Designing a minibinder against a Clostridium SIR2 family deacylase

The target is a SIR2 family NAD-dependent protein deacylase from Clostridium: MYTYDIKNTIINAKNPVAFTGYKISELSGFPRLQEELNNYTLKDILTVDFFYTNTIIFYKTFIKLLNSPPVFPNYVHNILSKLNFTIITENFDSLHQKAGSSNVIELNNNLKYLSCTQCNYVIESNLVLSNITTDEELLCSVTCPNCKTILKPKLVLLGDNINKFHIALNEIYKSDLFLIIGSNLDFWPANYLPIKAKYVNCPTIILKDDYSILKDIY

The starting design is a minibinder of 65 residues: MTEDELKQLSAEELQQILEELEEEMDEIEDDNSEAYNEVYDEHKEVFKILAEKLPDELEELIGNN

Here is the predicted structure of the unmutated complex.
């Protein structure tokens, strides 16, 4: 598909759906997955195994993500919002919502809440993770007041189930264009999405690293 | 269906099973339920087998953009 045909296809779609990968978050200045923190990469830290074996380091990293330098929507977020795309994203930076996208499926949820794995207790991350100065204060702040278990973020970690997966697949099924942006498609679930689109005969465009075609789209 | 039985199926048959599992997940309203999680886990396993059968097609879809 040639550059002109790609732009025309995007503009003319009536039920467009986009999948945005982590590179779109990095484009706005969000921390890279390969960034090293305390001798571990962010990718390694954001796993279920790391959460349970290195809980303090996990939460120190989580606090850094909550307090990241201001990140703003980039031109990809803004164009997808203006073209009224339904968004499926693996990102947890909330930038699609900040750009004004009205239908955003966050496969990995976001940073906003911690919850108990044993009961229905839920709390905003910012309420319990502000003003932490010691490891003892941190562990107290993330202890369930009912069950005394360690609270776990609602953020989906590697090893968790992606509960919104079926909703994302249904949006692809209903779409007349599936645009995949900013993912290498190396791992499940991202690498299944183009296969699903092909199976349901949905036209699919993949922009792994160069999204500049979107800058001139309208 | 066992892993050995799934490995004997064609790519097209595996894709049909994935579609059926997706419909089943869509019908289960409580996505925290054991019933939902069993279907979700089966879907993931069936896709792993499909991906092993389609390494060239997956590479073409991903690597050509």

The site combines aromatic and aliphatic target residues (F165, L185, W188, Y192, I195, Y199) with polar ones (N161, N163, H166, N170, N191) and the lysines K196, K198 and K208. Binder helix 2 runs from target Y199 to H166, helix 3 covers F165 and W188, and helix 4 reaches L185, I195 and K198. Every structure and binding effect here is computed, and however believable, none is measured. The starting design is our first running best.

1. What does L18Q+Y40F+G63S do? Binder L18 rests against target Y192, and G63 grazes K208. Binder Y40 lies among N161, I162, F165 and W188, hydrogen bonding to the I162 backbone. Result: Predicted affinity falls, and the variant is dropped. Q18 and F40 keep their neighbours, but phenylalanine has no hydroxyl for the backbone bond. That loss is a plausible cause, though the other changes may share the blame.

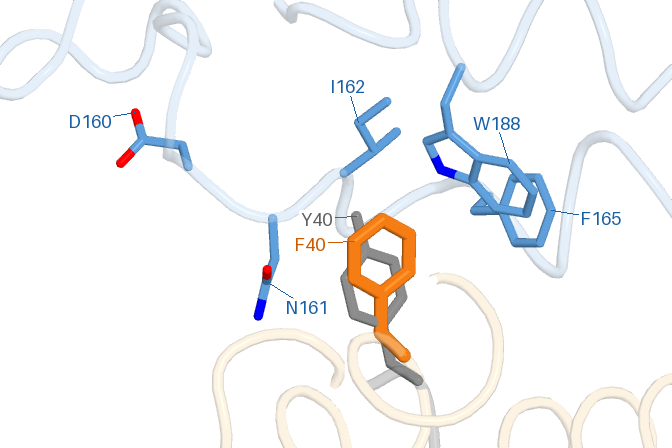
Y40F is shown with target D160, N161, I162, F165 and W188, the old side chain in gray, the new in orange and the target's residues in blue. Dashes in these pictures mark polar contacts in a single prediction; the text counts only contacts that most of the models share.

2. How about D26E+L58Y? Binder D26, in helix 2, only brushes target H166, while L58, in helix 4, leans on I195. Result: Predicted affinity is about the same, so the running best stands. E26 reaches H166 more fully, and Y58 keeps I195 while hydrogen bonding to the N191 backbone. The added contacts bring no evident gain.

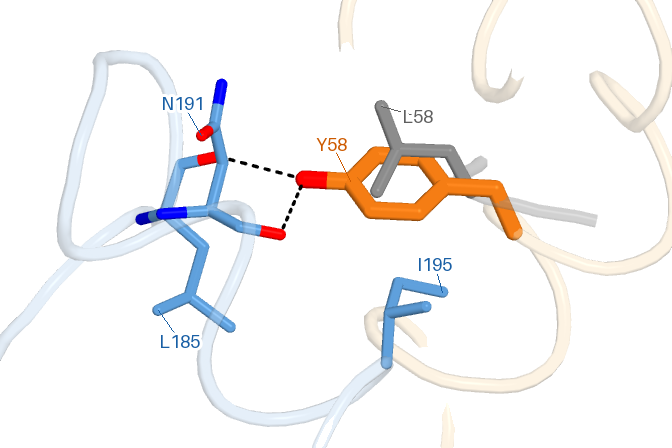
L58Y is shown with target L185, N191 and I195.

3. Does D31S matter, at a binder loop position that touches target N163? Result: The variant outperforms in silico and becomes the running best. Serine touches N163 too, so the contacts do not explain the gain. A smaller, uncharged side chain may suit this loop in an already very acidic binder.

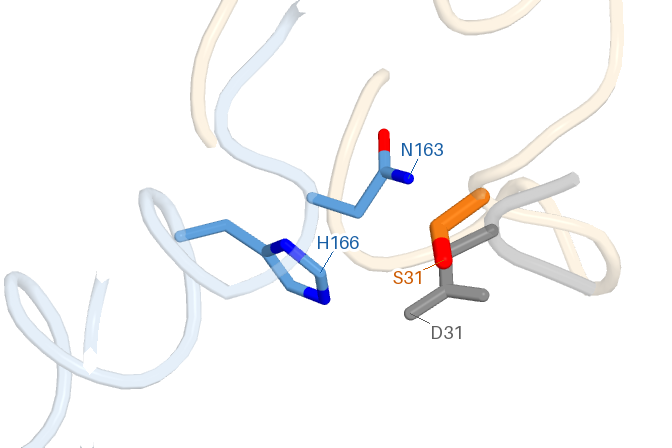
D31S appears beside target N163 and H166.

4. What follows from S31H+K44V+L54F? Binder S31 meets target N163, K44 in helix 3 lies against W188, and loop residue L54 has no lasting target contact. Result: Predicted affinity falls sharply, and the changes are discarded. The binder can no longer be placed reliably on the target. Valine is a poor helix former and the new rings could crowd their loops, but no single change can be blamed.

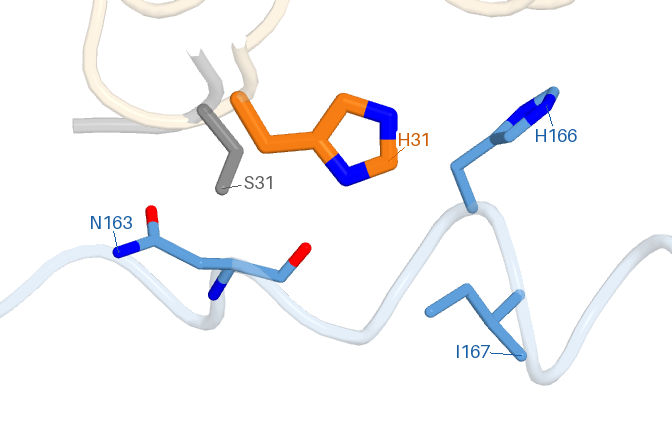
S31H is drawn with target N163, H166 and I167.

5. What would you expect of D26T+F47T? In the running best, binder D26 hydrogen bonds to target N170, and F47, in helix 3, sits against W188, N191 and Y192. Result: Predicted affinity hardly moves, and neither change is kept. T26 gives up the N170 bond, while T47 hydrogen bonds to W188 and still touches Y192. Binder K48 also reaches W188, and these gains may offset packing lost elsewhere on F165 and Y192.

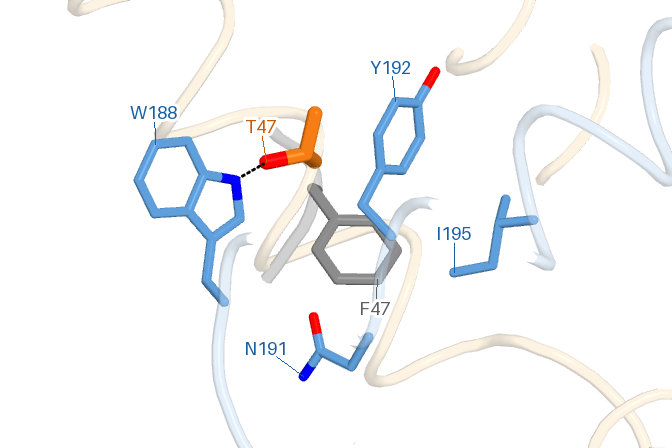
F47T is shown among target W188, N191, Y192 and I195.

6. What does K44I do alone, where the binder's lysine lies against target W188? Result: It underperforms in silico and is set aside. I44 still touches W188, while binder Y36 loses its hydrogen bond to the N163 backbone. A flexible, positively charged lysine may suit the indole ring better than a branched hydrocarbon does, though the contacts do not establish this.

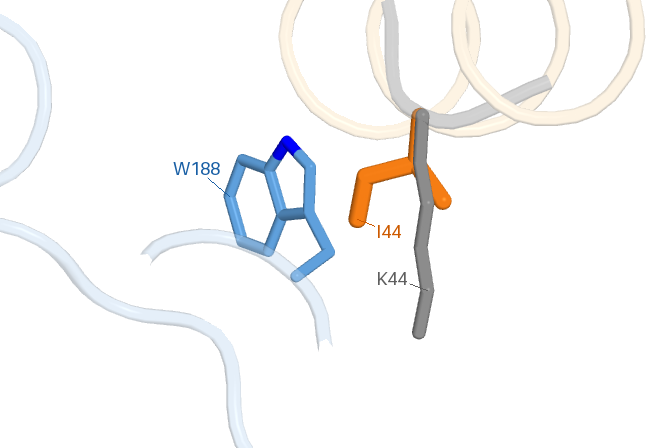
K44I appears beside target W188.

7. And Y40H+K44L? Both binder residues touch target W188, and Y40 also engages N161, I162 and F165. Result: There is a large fall in predicted affinity, so the running best stays. The binder shifts, with H40 bonding to target backbone and L44 moving to I162, F165 and P189. Target Y192 loses its contact with binder L18 and its hydrogen bond to E22. The original pair probably helps hold the helices in register.

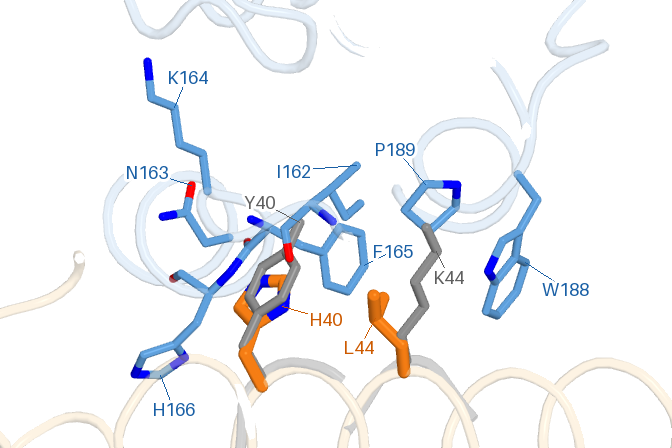
Y40H+K44L is shown, the old binder overlaid on the new pose, with target I162, N163, F165, W188 and P189.

8. What happens with H43W? Binder H43, in helix 3, sits against target F165 and Y192. Result: The variant underperforms heavily in silico and is dropped. No dependable binding arrangement emerges. This single change carries the whole effect, most likely because tryptophan is too big for the space beside those rings.

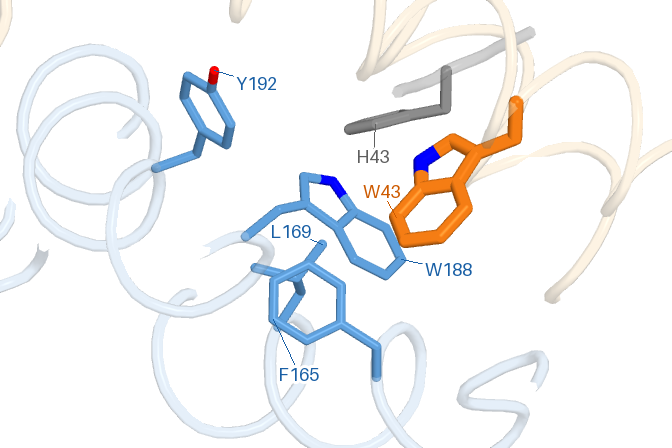
H43W is drawn with target F165, L169, W188 and Y192.

9. How does E19Y+L58R+I62F fare? Binder E19, in helix 2, touches target Y199, while L58 and I62, in helix 4, touch I195 and L185 respectively. Result: Predicted affinity falls, and nothing is carried forward. Y19 stays on Y199, but R58 only skims L185, D186 and N191, and F62 only skims I206. Looser hydrophobic packing by helix 4 is a likely cause, though the changes are not separated.

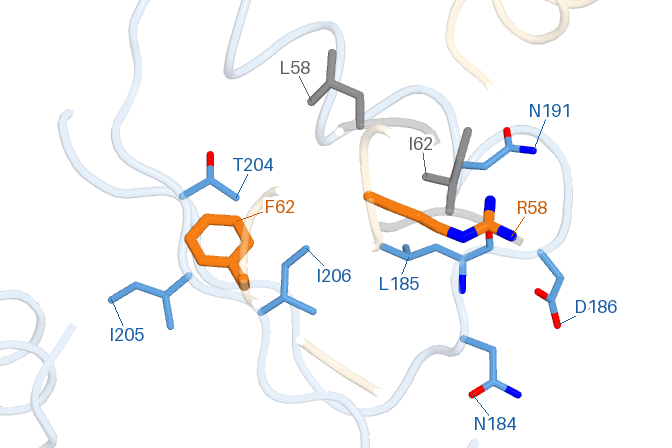
I62F and L58R are shown, the old binder overlaid on the new pose, with target L185, D186, N191 and I206.

10. What if K44W replaces the binder's lysine against target W188 with another tryptophan? Result: Predicted affinity falls steeply, and the lysine stays. W44 touches W188 and Y192, but binder L18 leaves Y192, E22 loses its hydrogen bond there, and M25 leaves F165. The bulky ring seems to make room for itself at the expense of helix 2.

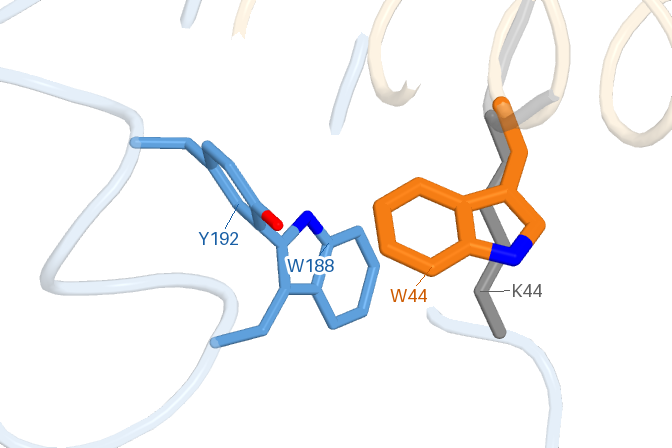
K44W is shown, the old binder overlaid on the new pose, with target W188 and Y192.

11. What about N37T+K44I? Binder N37, in helix 3, hydrogen bonds to target N161, and K44 rests on W188. Result: The variant is level with the running best in silico and is not adopted. Both contacts survive, and binder Y36 again loses its N163 backbone bond. Since K44I alone underperforms, N37T may compensate, although the contacts do not show how.

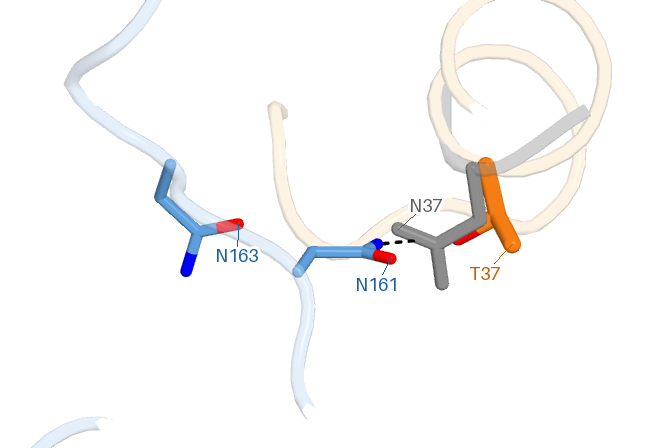
N37T appears with target N161 and N163.

12. What does L58W do, putting a large ring where the binder's leucine meets target I195? Result: Predicted affinity is essentially unchanged, and leucine stays. W58 spreads across L185, N191, P194 and I195, while binder I62 loses L185. The ring may largely be taking over surface that a neighbour already covers.

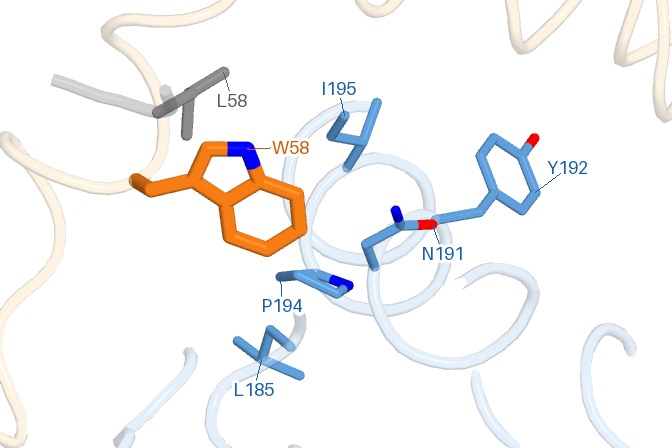
L58W is shown, the old binder overlaid on the new pose, with target L185, N191, Y192, P194 and I195.

13. Does D26N make a difference, swapping acid for amide where the binder hydrogen bonds to target N170? Result: Predicted affinity rises, and D26N joins D31S in the running best. N26 keeps the bond, so the benefit may come from shedding charge while preserving it; the earlier glutamate keeps the charge, and threonine loses the bond. Binder Y36 loses its N163 backbone bond here too, which suggests that this one is dispensable.

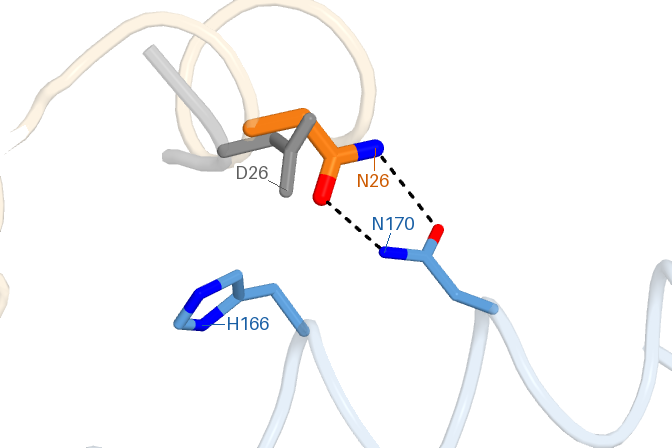
D26N is drawn beside target H166 and N170.

14. Where does F47Y+N64K take us? Binder F47 is surrounded by target W188, N191, Y192 and I195, while N64, near the chain's end, grazes K208. Result: The pair outperforms in silico, and both changes enter the running best. Y47 keeps the ring's contacts and hydrogen bonds to the backbone and side chain of N191, although binder L58 leaves I195. K64 has no stable target partner, making the hydroxyl the likelier contributor, but a charge effect cannot be excluded.

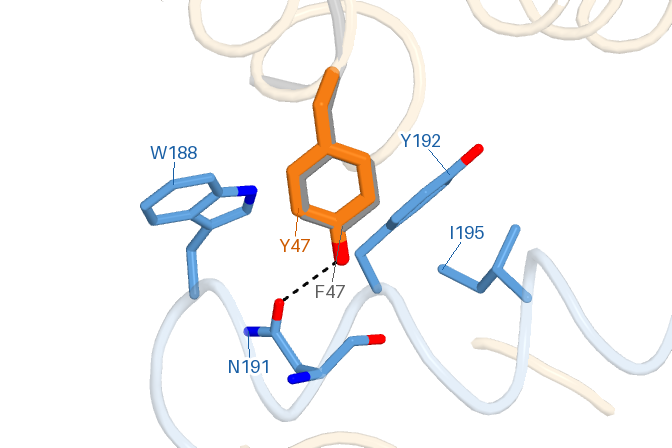
F47Y is shown among target W188, N191, Y192 and I195.

15. How does helix 4 respond to L58F+L61I? Binder L58 now touches target K198, while L61 touches I206 and hydrogen bonds through its backbone to K208. Result: Predicted affinity falls, and both leucines stay. F58 meets N191 and I195, and I61 moves to P194, I195 and K198. Giving up the hold on I206 and K208 may cost more than the new packing returns.

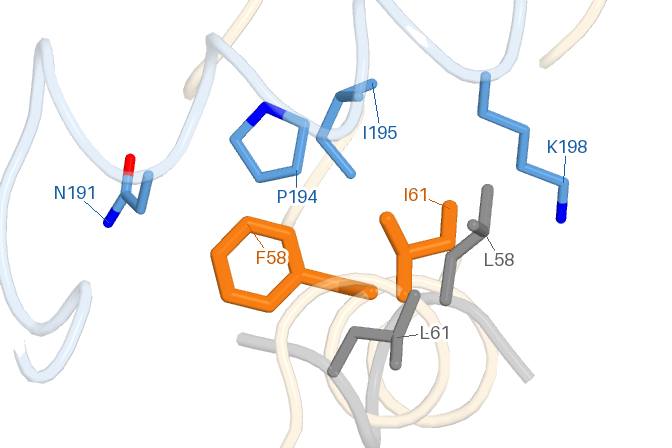
L58F+L61I is shown, the old binder overlaid on the new pose, with target N191, P194, I195 and K198.

16. What of I62L, which moves a side-chain branch where the binder touches target L185 and N191? Result: Predicted affinity holds roughly steady, and the running best stands. L62 adds contact with P194 and a backbone hydrogen bond to K208. Meanwhile binder M25 loses F165 and S31 loses N163, so gains and losses may cancel.

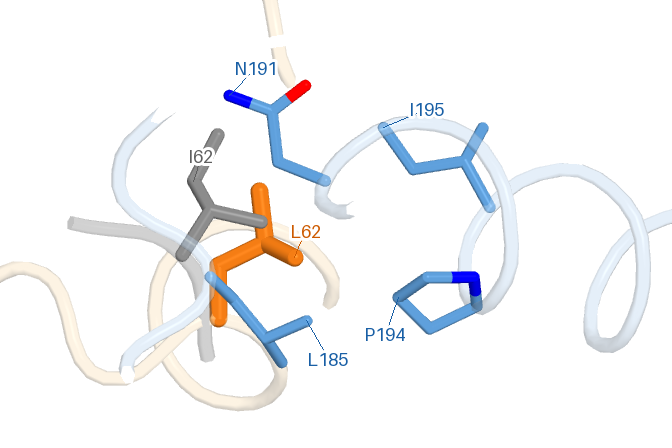
I62L appears with target L185, N191, P194 and I195.

17. What do you expect from Q15K+E19L+I62L? Binder Q15 and E19 both touch target Y199; Q15 also hydrogen bonds to Y192, and E19 forms a salt bridge with K196. Binder I62 meets L185 and N191. Result: Predicted affinity rises, giving a new running best. K15 keeps only Y199, L19 just brushes K196 and Y199, L62 again adds P194 and K208, and binder L58 gains I195 and Y199. Since I62L alone is neutral, the helix 2 changes appear to matter, perhaps by reducing negative charge or letting helix 4 settle.

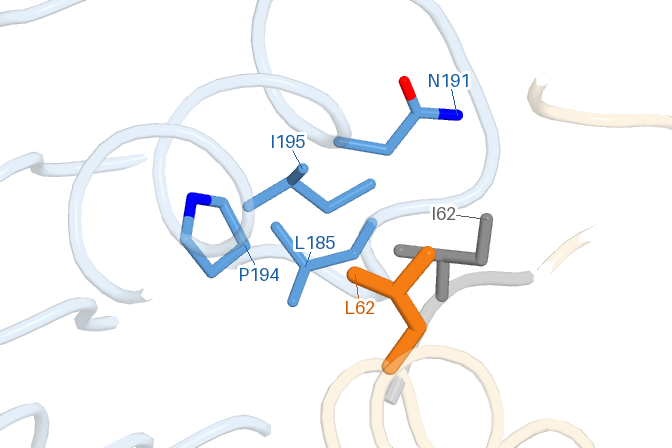
I62L is drawn beside target L185, N191, P194 and I195.

The best design overall carries Q15K+E19L+D26N+D31S+F47Y+I62L+N64K, has a confidently modelled interface and far outperforms the start in silico: MTEDELKQLSAEELKQILLELEEEMNEIEDSNSEAYNEVYDEHKEVYKILAEKLPDELEELLGKN

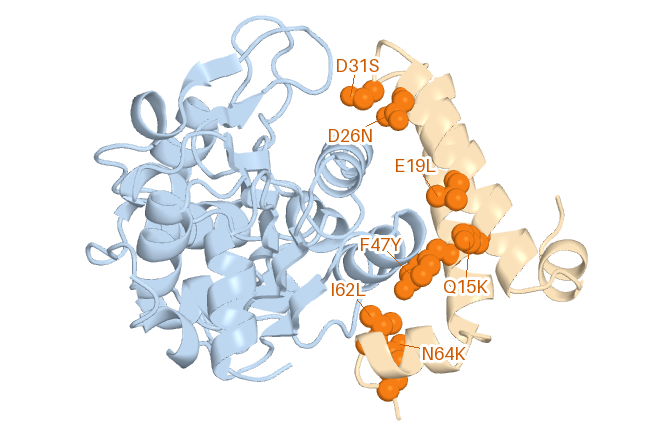
The whole final complex is shown with the target pale blue, the binder pale orange and side chains that differ from the start as orange spheres.

So what does this target want? The predictions favor a binder whose helix 3 fits closely over target F165, W188 and Y192. Tyrosines at binder positions 40 and 47 combine ring packing with hydrogen bonds to I162 and N191, alongside a modestly sized H43 and a flexible K44. On helix 2, binder L18 and M25 supply hydrophobic contact, while E22 hydrogen bonds to target Y192 and pairs with K196.

At the polar edge, the predictions favor neutral side chains: asparagine at binder position 26, facing target N170, and serine at 31. On helix 4, leucines at 58, 61 and 62 cover the surface around target L185, P194, I195 and I206, and binder E57 pairs with K198. Binder K15 and L19 are supported only together with L62.

The predictions argue most clearly against tryptophan at binder position 43 or 44. No variant that replaces Y40 or K44 improves predicted affinity, nor does any with a ring or a charge at 58. Extra contacts deserve caution whenever they dislodge those the binder already makes.